The target is an HTH marR-type domain-containing protein from Bacillales.

Target sequence: MNPNDTFRKEPLGRLISYIHRSQQKYLSRSLGEYGIGGGGQYSFLKAILQSPGTTQEQLTCNLKFDKATTARSVKQLEEAGYIERRTDPDDRRSYLLYPTPKALEFHPVLQRFLDDSNAKMTRDLTDEEERQLILLLQKIRLDF

Starting minibinder sequence: SLRAKIEKFREDVEAGKLKPGQAFATVFQLIKEIEAEEAAAGDDDKERKAELVAFEKELLELLNLFVYMAQ

Backbone model:
């Protein structure tokens, strides 16, 4: 048996993409019964809960999604009753995005699914390995 | 008055007395009143319209505080 024949180093970008897509798939299945679809919609809801009154431009910039994905996710979350738009009093052509009471009541459920997905992903890591992985990921530069 | 209603809402938010449905209903009803008064004020009452915009911004800031505290 030659263990070196089964090992190869995966490119960082490919590994990150696989991890992210797997987590999104798990969360989409878990959140679907609550009317939250795929494509990272939960990330937009979480961001709006964390920063009420944010705009679609701010969400696109901060979450690194494209504009079309942001617009679609915001619309779908609004249709599901989790967010609503308010005219910006300083610029009536712009909308501020707020969580609804439904979203506030749902927040603990969302957090439990997020925590469960993170625990599942890291179940074969020690606490020290997980801490180091997080610190290393936070060092990655994304200003291309 | 609008100012008195805004101060009552502030007190209720700070006291932690509101359920989410109550807080959102209060803010959006007051914004509706503000928008109605703004429409009725006429184009030449710039000071009142500026004051009404400031009231709306204050209400939205209080809603942000409520959402933060409710989490």
């Amino acid at each position: 048996m030659n263990p070196n024949d089964t090992f190869r180093k995966e490119p960082l970008g490919r590994l990150i993409s696989y991890i992210h897509r797997s987590q999104q798939k798990y969360l989409s299945r878990s959140l679907g019964e609550y009317g939250i679809g795929g494509g990272g919609q939960y990330s937009f809801l979480k961001a709006i809960l964390q920063s009420p009154g944010t705009t679609q431009e701010q969400l696109t910039c901060n979450l690194k999604f494209d504009k079309a994905t942001t617009a679609r996710s915001v619309k779908q979350l609004e249709e599901a009753g989790y967010i609503e738009r308010r005219t910006d009093p300083d610029d009536r052509r712009s909308y501020l995005l707020y969580p609804t009471p439904k979203a506030l009541e749902f927040h603990p459920v969302l957090q439990r699914f997020l925590d469960d997905s993170n625990a599942k992903m890291t179940r074969d890591l020690t606490d020290e390995e997980e801490r180091q992985l997080i610190l290393l990921l936070q060092k990655i530069r994304l200003d291309f | 008055s609008l100012r008195a209603k805004i101060e009552k809402f502030r007190e209720d938010v700070e006291a932690g007395k509101l359920k989410p449905g109550q807080a959102f209903a209060t803010v959006f009803q007051l914004i509706k009143e503000i928008e109605a008064e703004e429409a009725a004020a006429g184009d030449d009452d710039k000071e009142r319209k500026a004051e009404l915009v400031a009231f709306e911004k204050e209400l939205l800031e209080l809603l942000n505080l409520f959402v933060y505290m409710a989490q």

Every structure and effect on binding described here is predicted by computation, not measured.

The first design combines L60N and N64K and ranks level with the start, which remains the reference, the best design so far and the base for new swaps. In binder helix 3, Leu60 rests against target Pro89 and Tyr98, whereas Asn60 only grazes them. Lys64 keeps the contact of Asn64 with target Pro52 and adds Tyr98, so a loss and a gain may cancel.

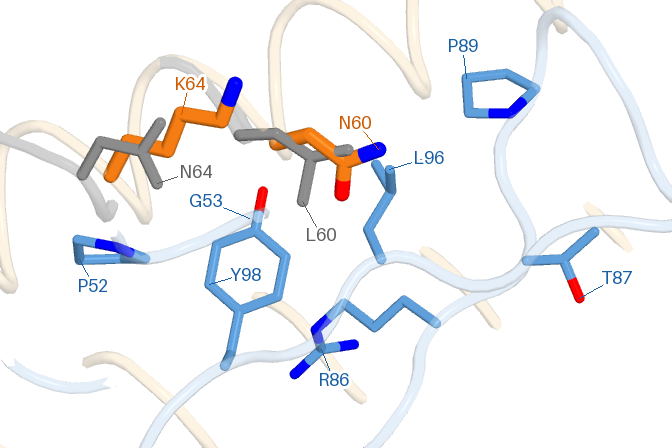
L60N and N64K near target Pro52, Pro89 and Tyr98, with old side chains gray, new ones orange and target residues blue. Throughout, dashed lines are the polar contacts of just the one model drawn; the text counts only contacts that most of the models share.

F28R, in helix 2, ranks higher. Where Phe28 lies against target Glu84 and Arg86, Arg28 forms a salt bridge with Glu84. Pairing with the acid appears to outweigh the nearby like charge of Arg86. Binder Phe24 also reaches Glu84, and F28R is carried forward.

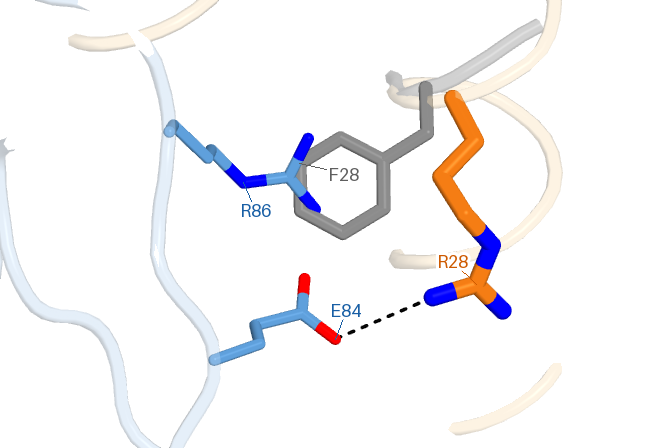
F28R beside target Glu84 and Arg86.

Pairing F24Y with L60N lowers the rank. In helix 2, Tyr24 gains a hydrogen bond to the backbone of target Pro99 but loses the phenylalanine's contact with Leu104. Asn60 again gives up the leucine's packing against target Pro89 and Tyr98, and binder Val53 loses Pro89. Either swap could be responsible, and neither is kept.

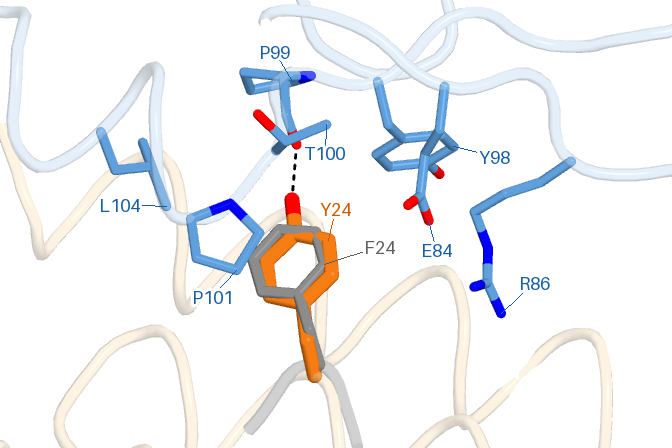
F24Y among target Glu84, Pro99, Thr100, Pro101 and Leu104.

On its own, L60Q ranks lower than the reference. Gln60 still touches target Pro89 and hydrogen-bonds to the backbone of Thr87, but no longer meets Tyr98. The polar bond apparently does not repay the lost nonpolar contact with that ring, so Leu60 stays.

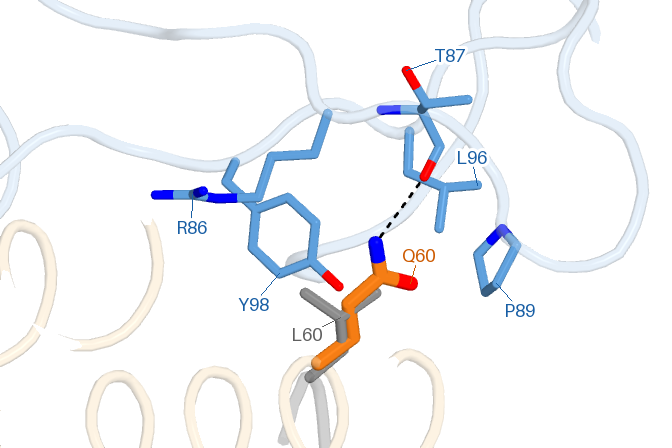
L60Q with target Thr87, Pro89 and Tyr98.

With I31D in helix 2, the design ranks higher and becomes the reference. Ile31 scarcely reaches target Arg86, while Asp31 forms a salt bridge with it. This charge pairing probably explains the gain, which comes even though binder Arg28 loses its bridge to target Glu84 and binder Val53 its contact with target Pro89.

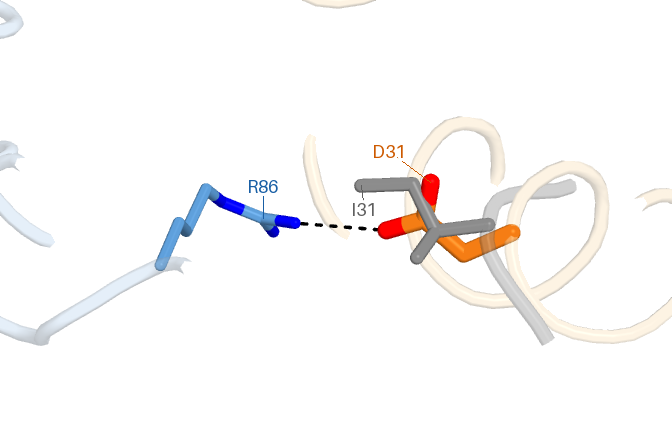
I31D next to target Arg86.

L60N and Y68L together rank higher, and both are kept. This time Asn60 trades the leucine's packing for a hydrogen bond to target Arg86 and another, through its own backbone, to Tyr98. Further along helix 3, Leu68 settles against target Pro52, whereas Tyr68 has no stable contact. Binder Asp31 may help position Arg86 for the asparagine, but the shares of the two swaps cannot be separated. The bridge from binder Arg28 to target Glu84 also returns.

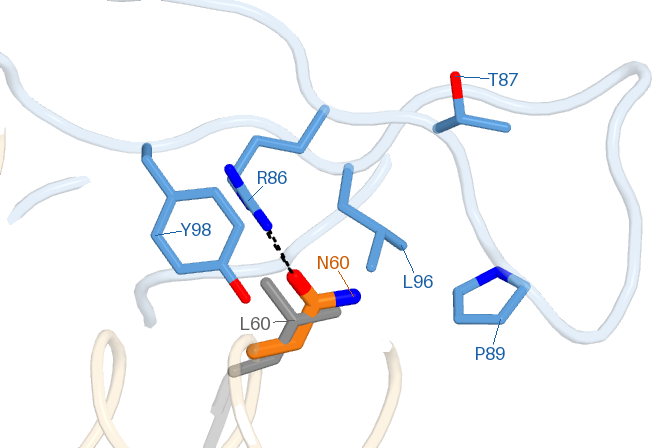
L60N with target Arg86, Thr87, Pro89 and Tyr98.

R28K leaves the rank essentially unchanged. Lysine bridges to target Glu84 as arginine does, although its charge lies close to target Arg86. Either positive side chain seems to serve, and the reference keeps Arg28.

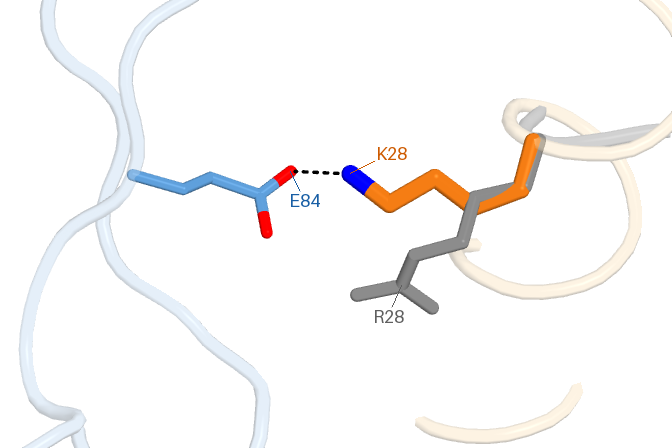
R28K beside target Glu84.

The design carrying N64K and Q71I ranks higher and takes over as the reference. Lys64 touches target Pro52, as Asn64 does. At the binder's C-terminus, Ile71 stays against target Leu49 and His107 but gives up the glutamine's hydrogen bonds to them and its contact with Leu104, which binder Phe66 now meets. A nonpolar side chain may suit this patch, though neither swap is tested alone.

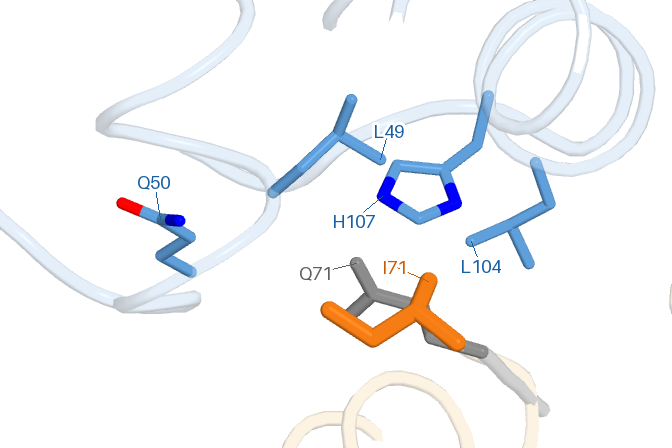
Q71I near target Leu49, Leu104 and His107.

Combining F24I and N60D gives a lower-ranking design, and both are dropped. Ile24 retains target Thr100 and Pro101 but loses Glu84 and Pro99. Asp60 forms a salt bridge with target Arg86 and adds a hydrogen bond to Tyr98, while losing the bond to the Thr87 backbone. Binder Glu38 also bridges to target Arg92. Removing the broad ring at 24 may cost more than these charge pairs return, but the aspartate could also be unfavorable.

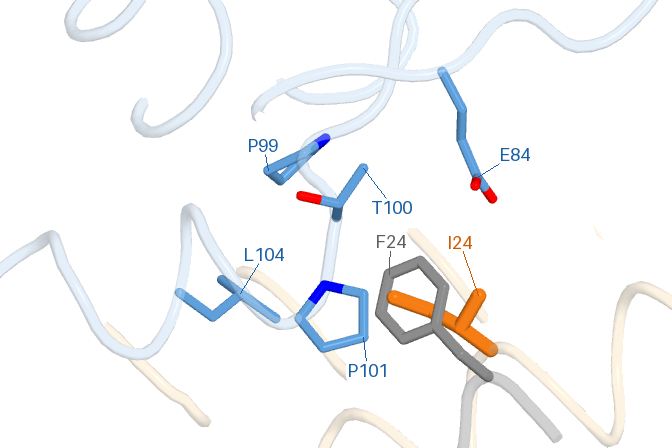
F24I among target Glu84, Pro99, Thr100 and Pro101.

D31I with I71V ranks far lower than the reference. Ile31 cannot form the salt bridge to target Arg86, and the shorter Val71 holds target His107 but not Leu49. Contacts gained by binder Glu38, Val53 and Leu63 do not make up the difference. The earlier gain from I31D alone suggests that the lost bridge explains at least part of the fall.

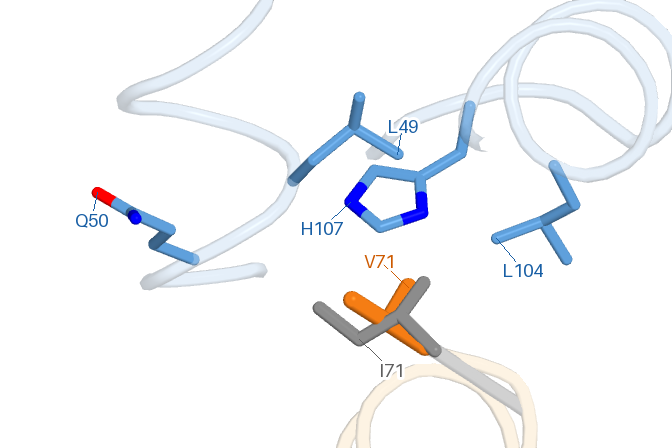
I71V near target Leu49 and His107.

F24Y by itself ranks about even with the reference, which retains Phe24. The tyrosine keeps the contacts with target Glu84, Thr100 and Pro101, and exchanges packing against Pro99 for a hydrogen bond to its backbone. This points to L60N as the cost in their earlier pairing, although the reference has changed since then.

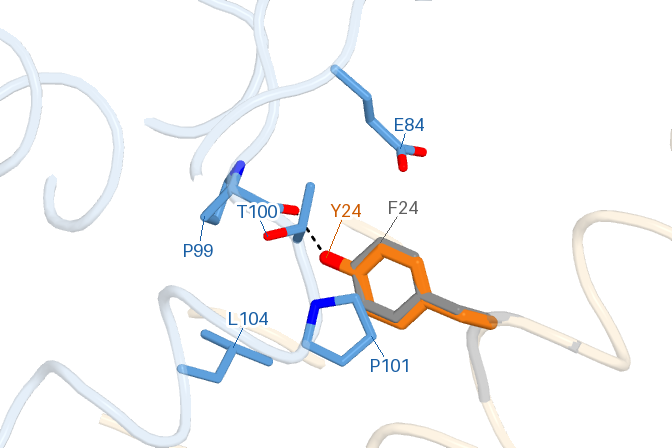
F24Y with target Glu84, Pro99, Thr100 and Pro101.

P20L, in helix 2, makes no clear difference to the rank and is not kept. Leu20 covers target Pro101 and Leu104, like the proline, and extends to Glu105. Meanwhile binder Phe24 trades target Glu84 and Pro99 for Leu104, which binder Phe66 loses. The larger side chain seems to redistribute packing without improving it.

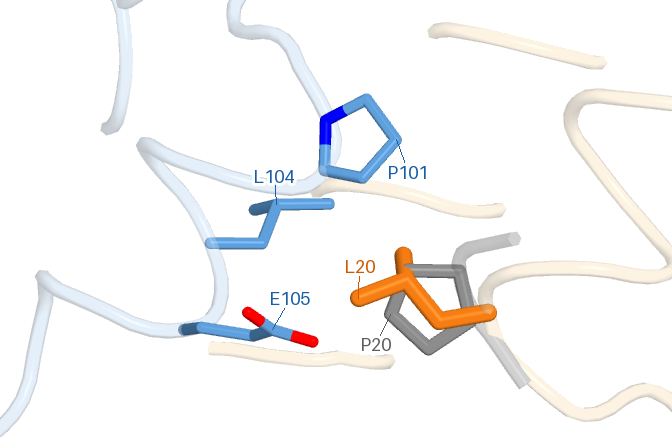
P20L beside target Pro101, Leu104 and Glu105.

After K57R in helix 3, the rank is much the same. Arg57 preserves the lysine's salt bridge to target Asp90 but not its packing against Pro89 and Asp90. Charge may matter more than shape here, and Lys57 remains.

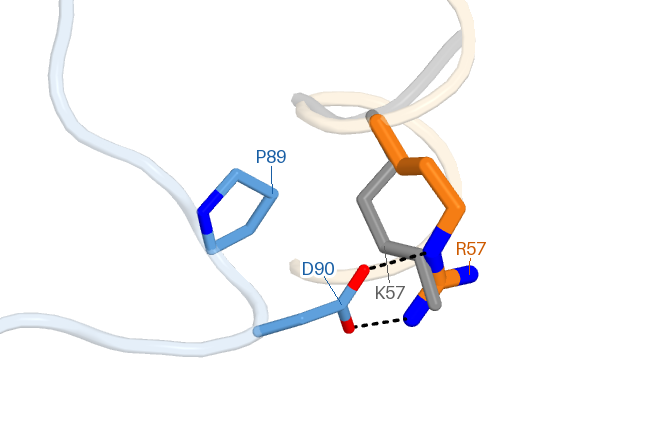
K57R next to target Pro89 and Asp90.

The F66Y design ranks on a par with the reference and is set aside. In helix 3, Phe66 lies against target Leu104, which Tyr66 only brushes. That contact therefore appears to contribute little.

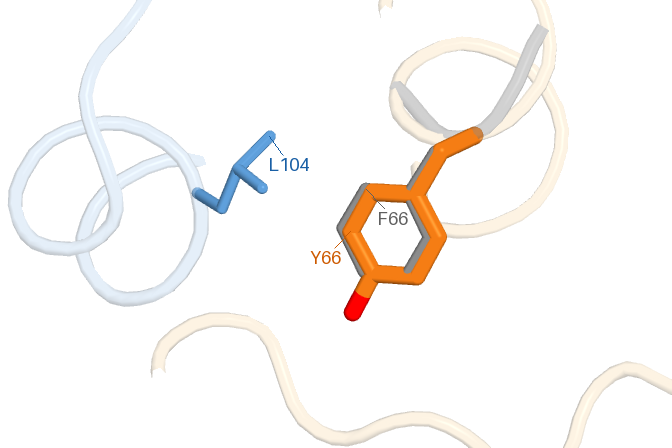
F66Y beside target Leu104.

Together, V53A and L63I leave the rank about where it is, and neither helix 3 swap is kept. Valine and alanine at 53 both make only glancing contact with target Pro89 and Arg92. Ile63 keeps the leucine's contact with target Tyr98 and adds Arg86, while binder Phe24 loses target Pro99. These modest nonpolar changes seem to be tolerated.

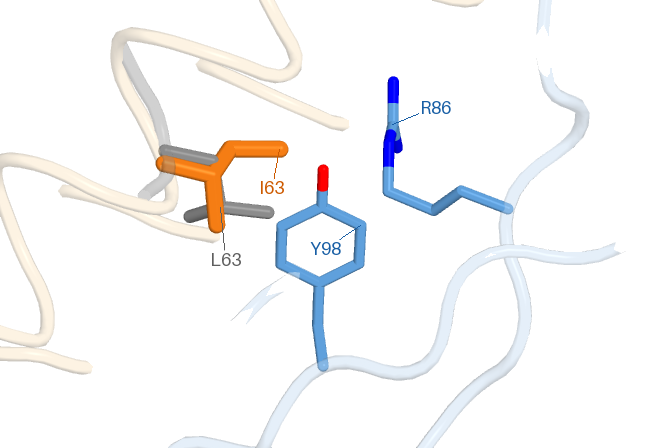
L63I with target Arg86 and Tyr98.

K64F ranks lower. Both Lys64 and Phe64 rest against target Pro52, so the contacts do not explain the drop.

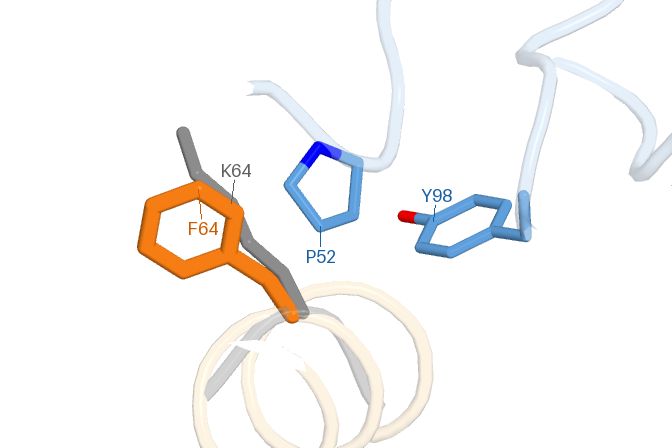
K64F near target Pro52 and Tyr98.

The best design overall carries F28R, I31D, L60N, N64K, Y68L and Q71I. It ranks far higher than the start, and its interface is predicted with confidence.

Final minibinder sequence: SLRAKIEKFREDVEAGKLKPGQAFATVRQLDKEIEAEEAAAGDDDKERKAELVAFEKELNELLKLFVLMAI

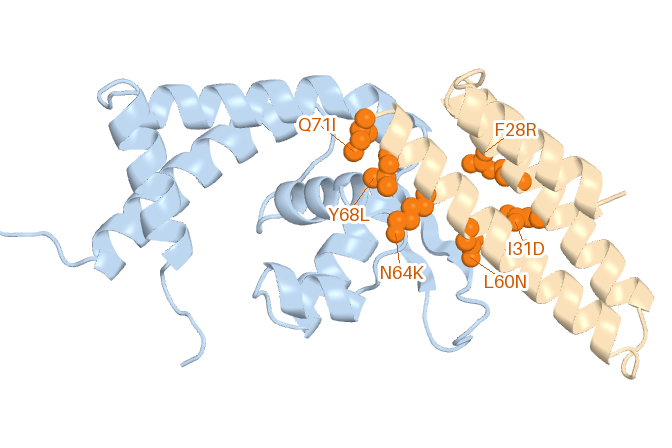
The final complex, with the target pale blue, the binder pale orange and side chains that differ from the start as orange spheres.

The predictions favor a binder that answers the target's charges with opposite ones. Aspartate at binder position 31 pairs with target Arg86, and arginine or lysine at 28 with target Glu84. These positions have the clearest support, since I31D and F28R each raise the rank alone. Lysine or arginine at 57 meets target Asp90, while binder Glu56, never varied, pairs with target Arg92.

Around these pairs, the favored interface is largely nonpolar. An aromatic ring at binder position 24 spans target Pro99 to Pro101, isoleucine at 71 reaches target Leu49 and His107, and leucine or isoleucine at 63 covers target Tyr98. Binder Lys64, Val67 and Leu68 gather around target Pro52, while binder positions 20, 53 and 66 tolerate the swaps tried. Position 60 seems to depend on its surroundings: asparagine is part of a gain only where it hydrogen-bonds to the target, alongside binder Asp31 and Leu68.

The predictions disfavor glutamine in place of leucine at 60, phenylalanine at 64, F24I combined with N60D and, most strongly, losing the acid at 31 while shortening the side chain at 71. A new hydrogen bond or salt bridge does not reliably improve predicted binding when packing is lost along with it.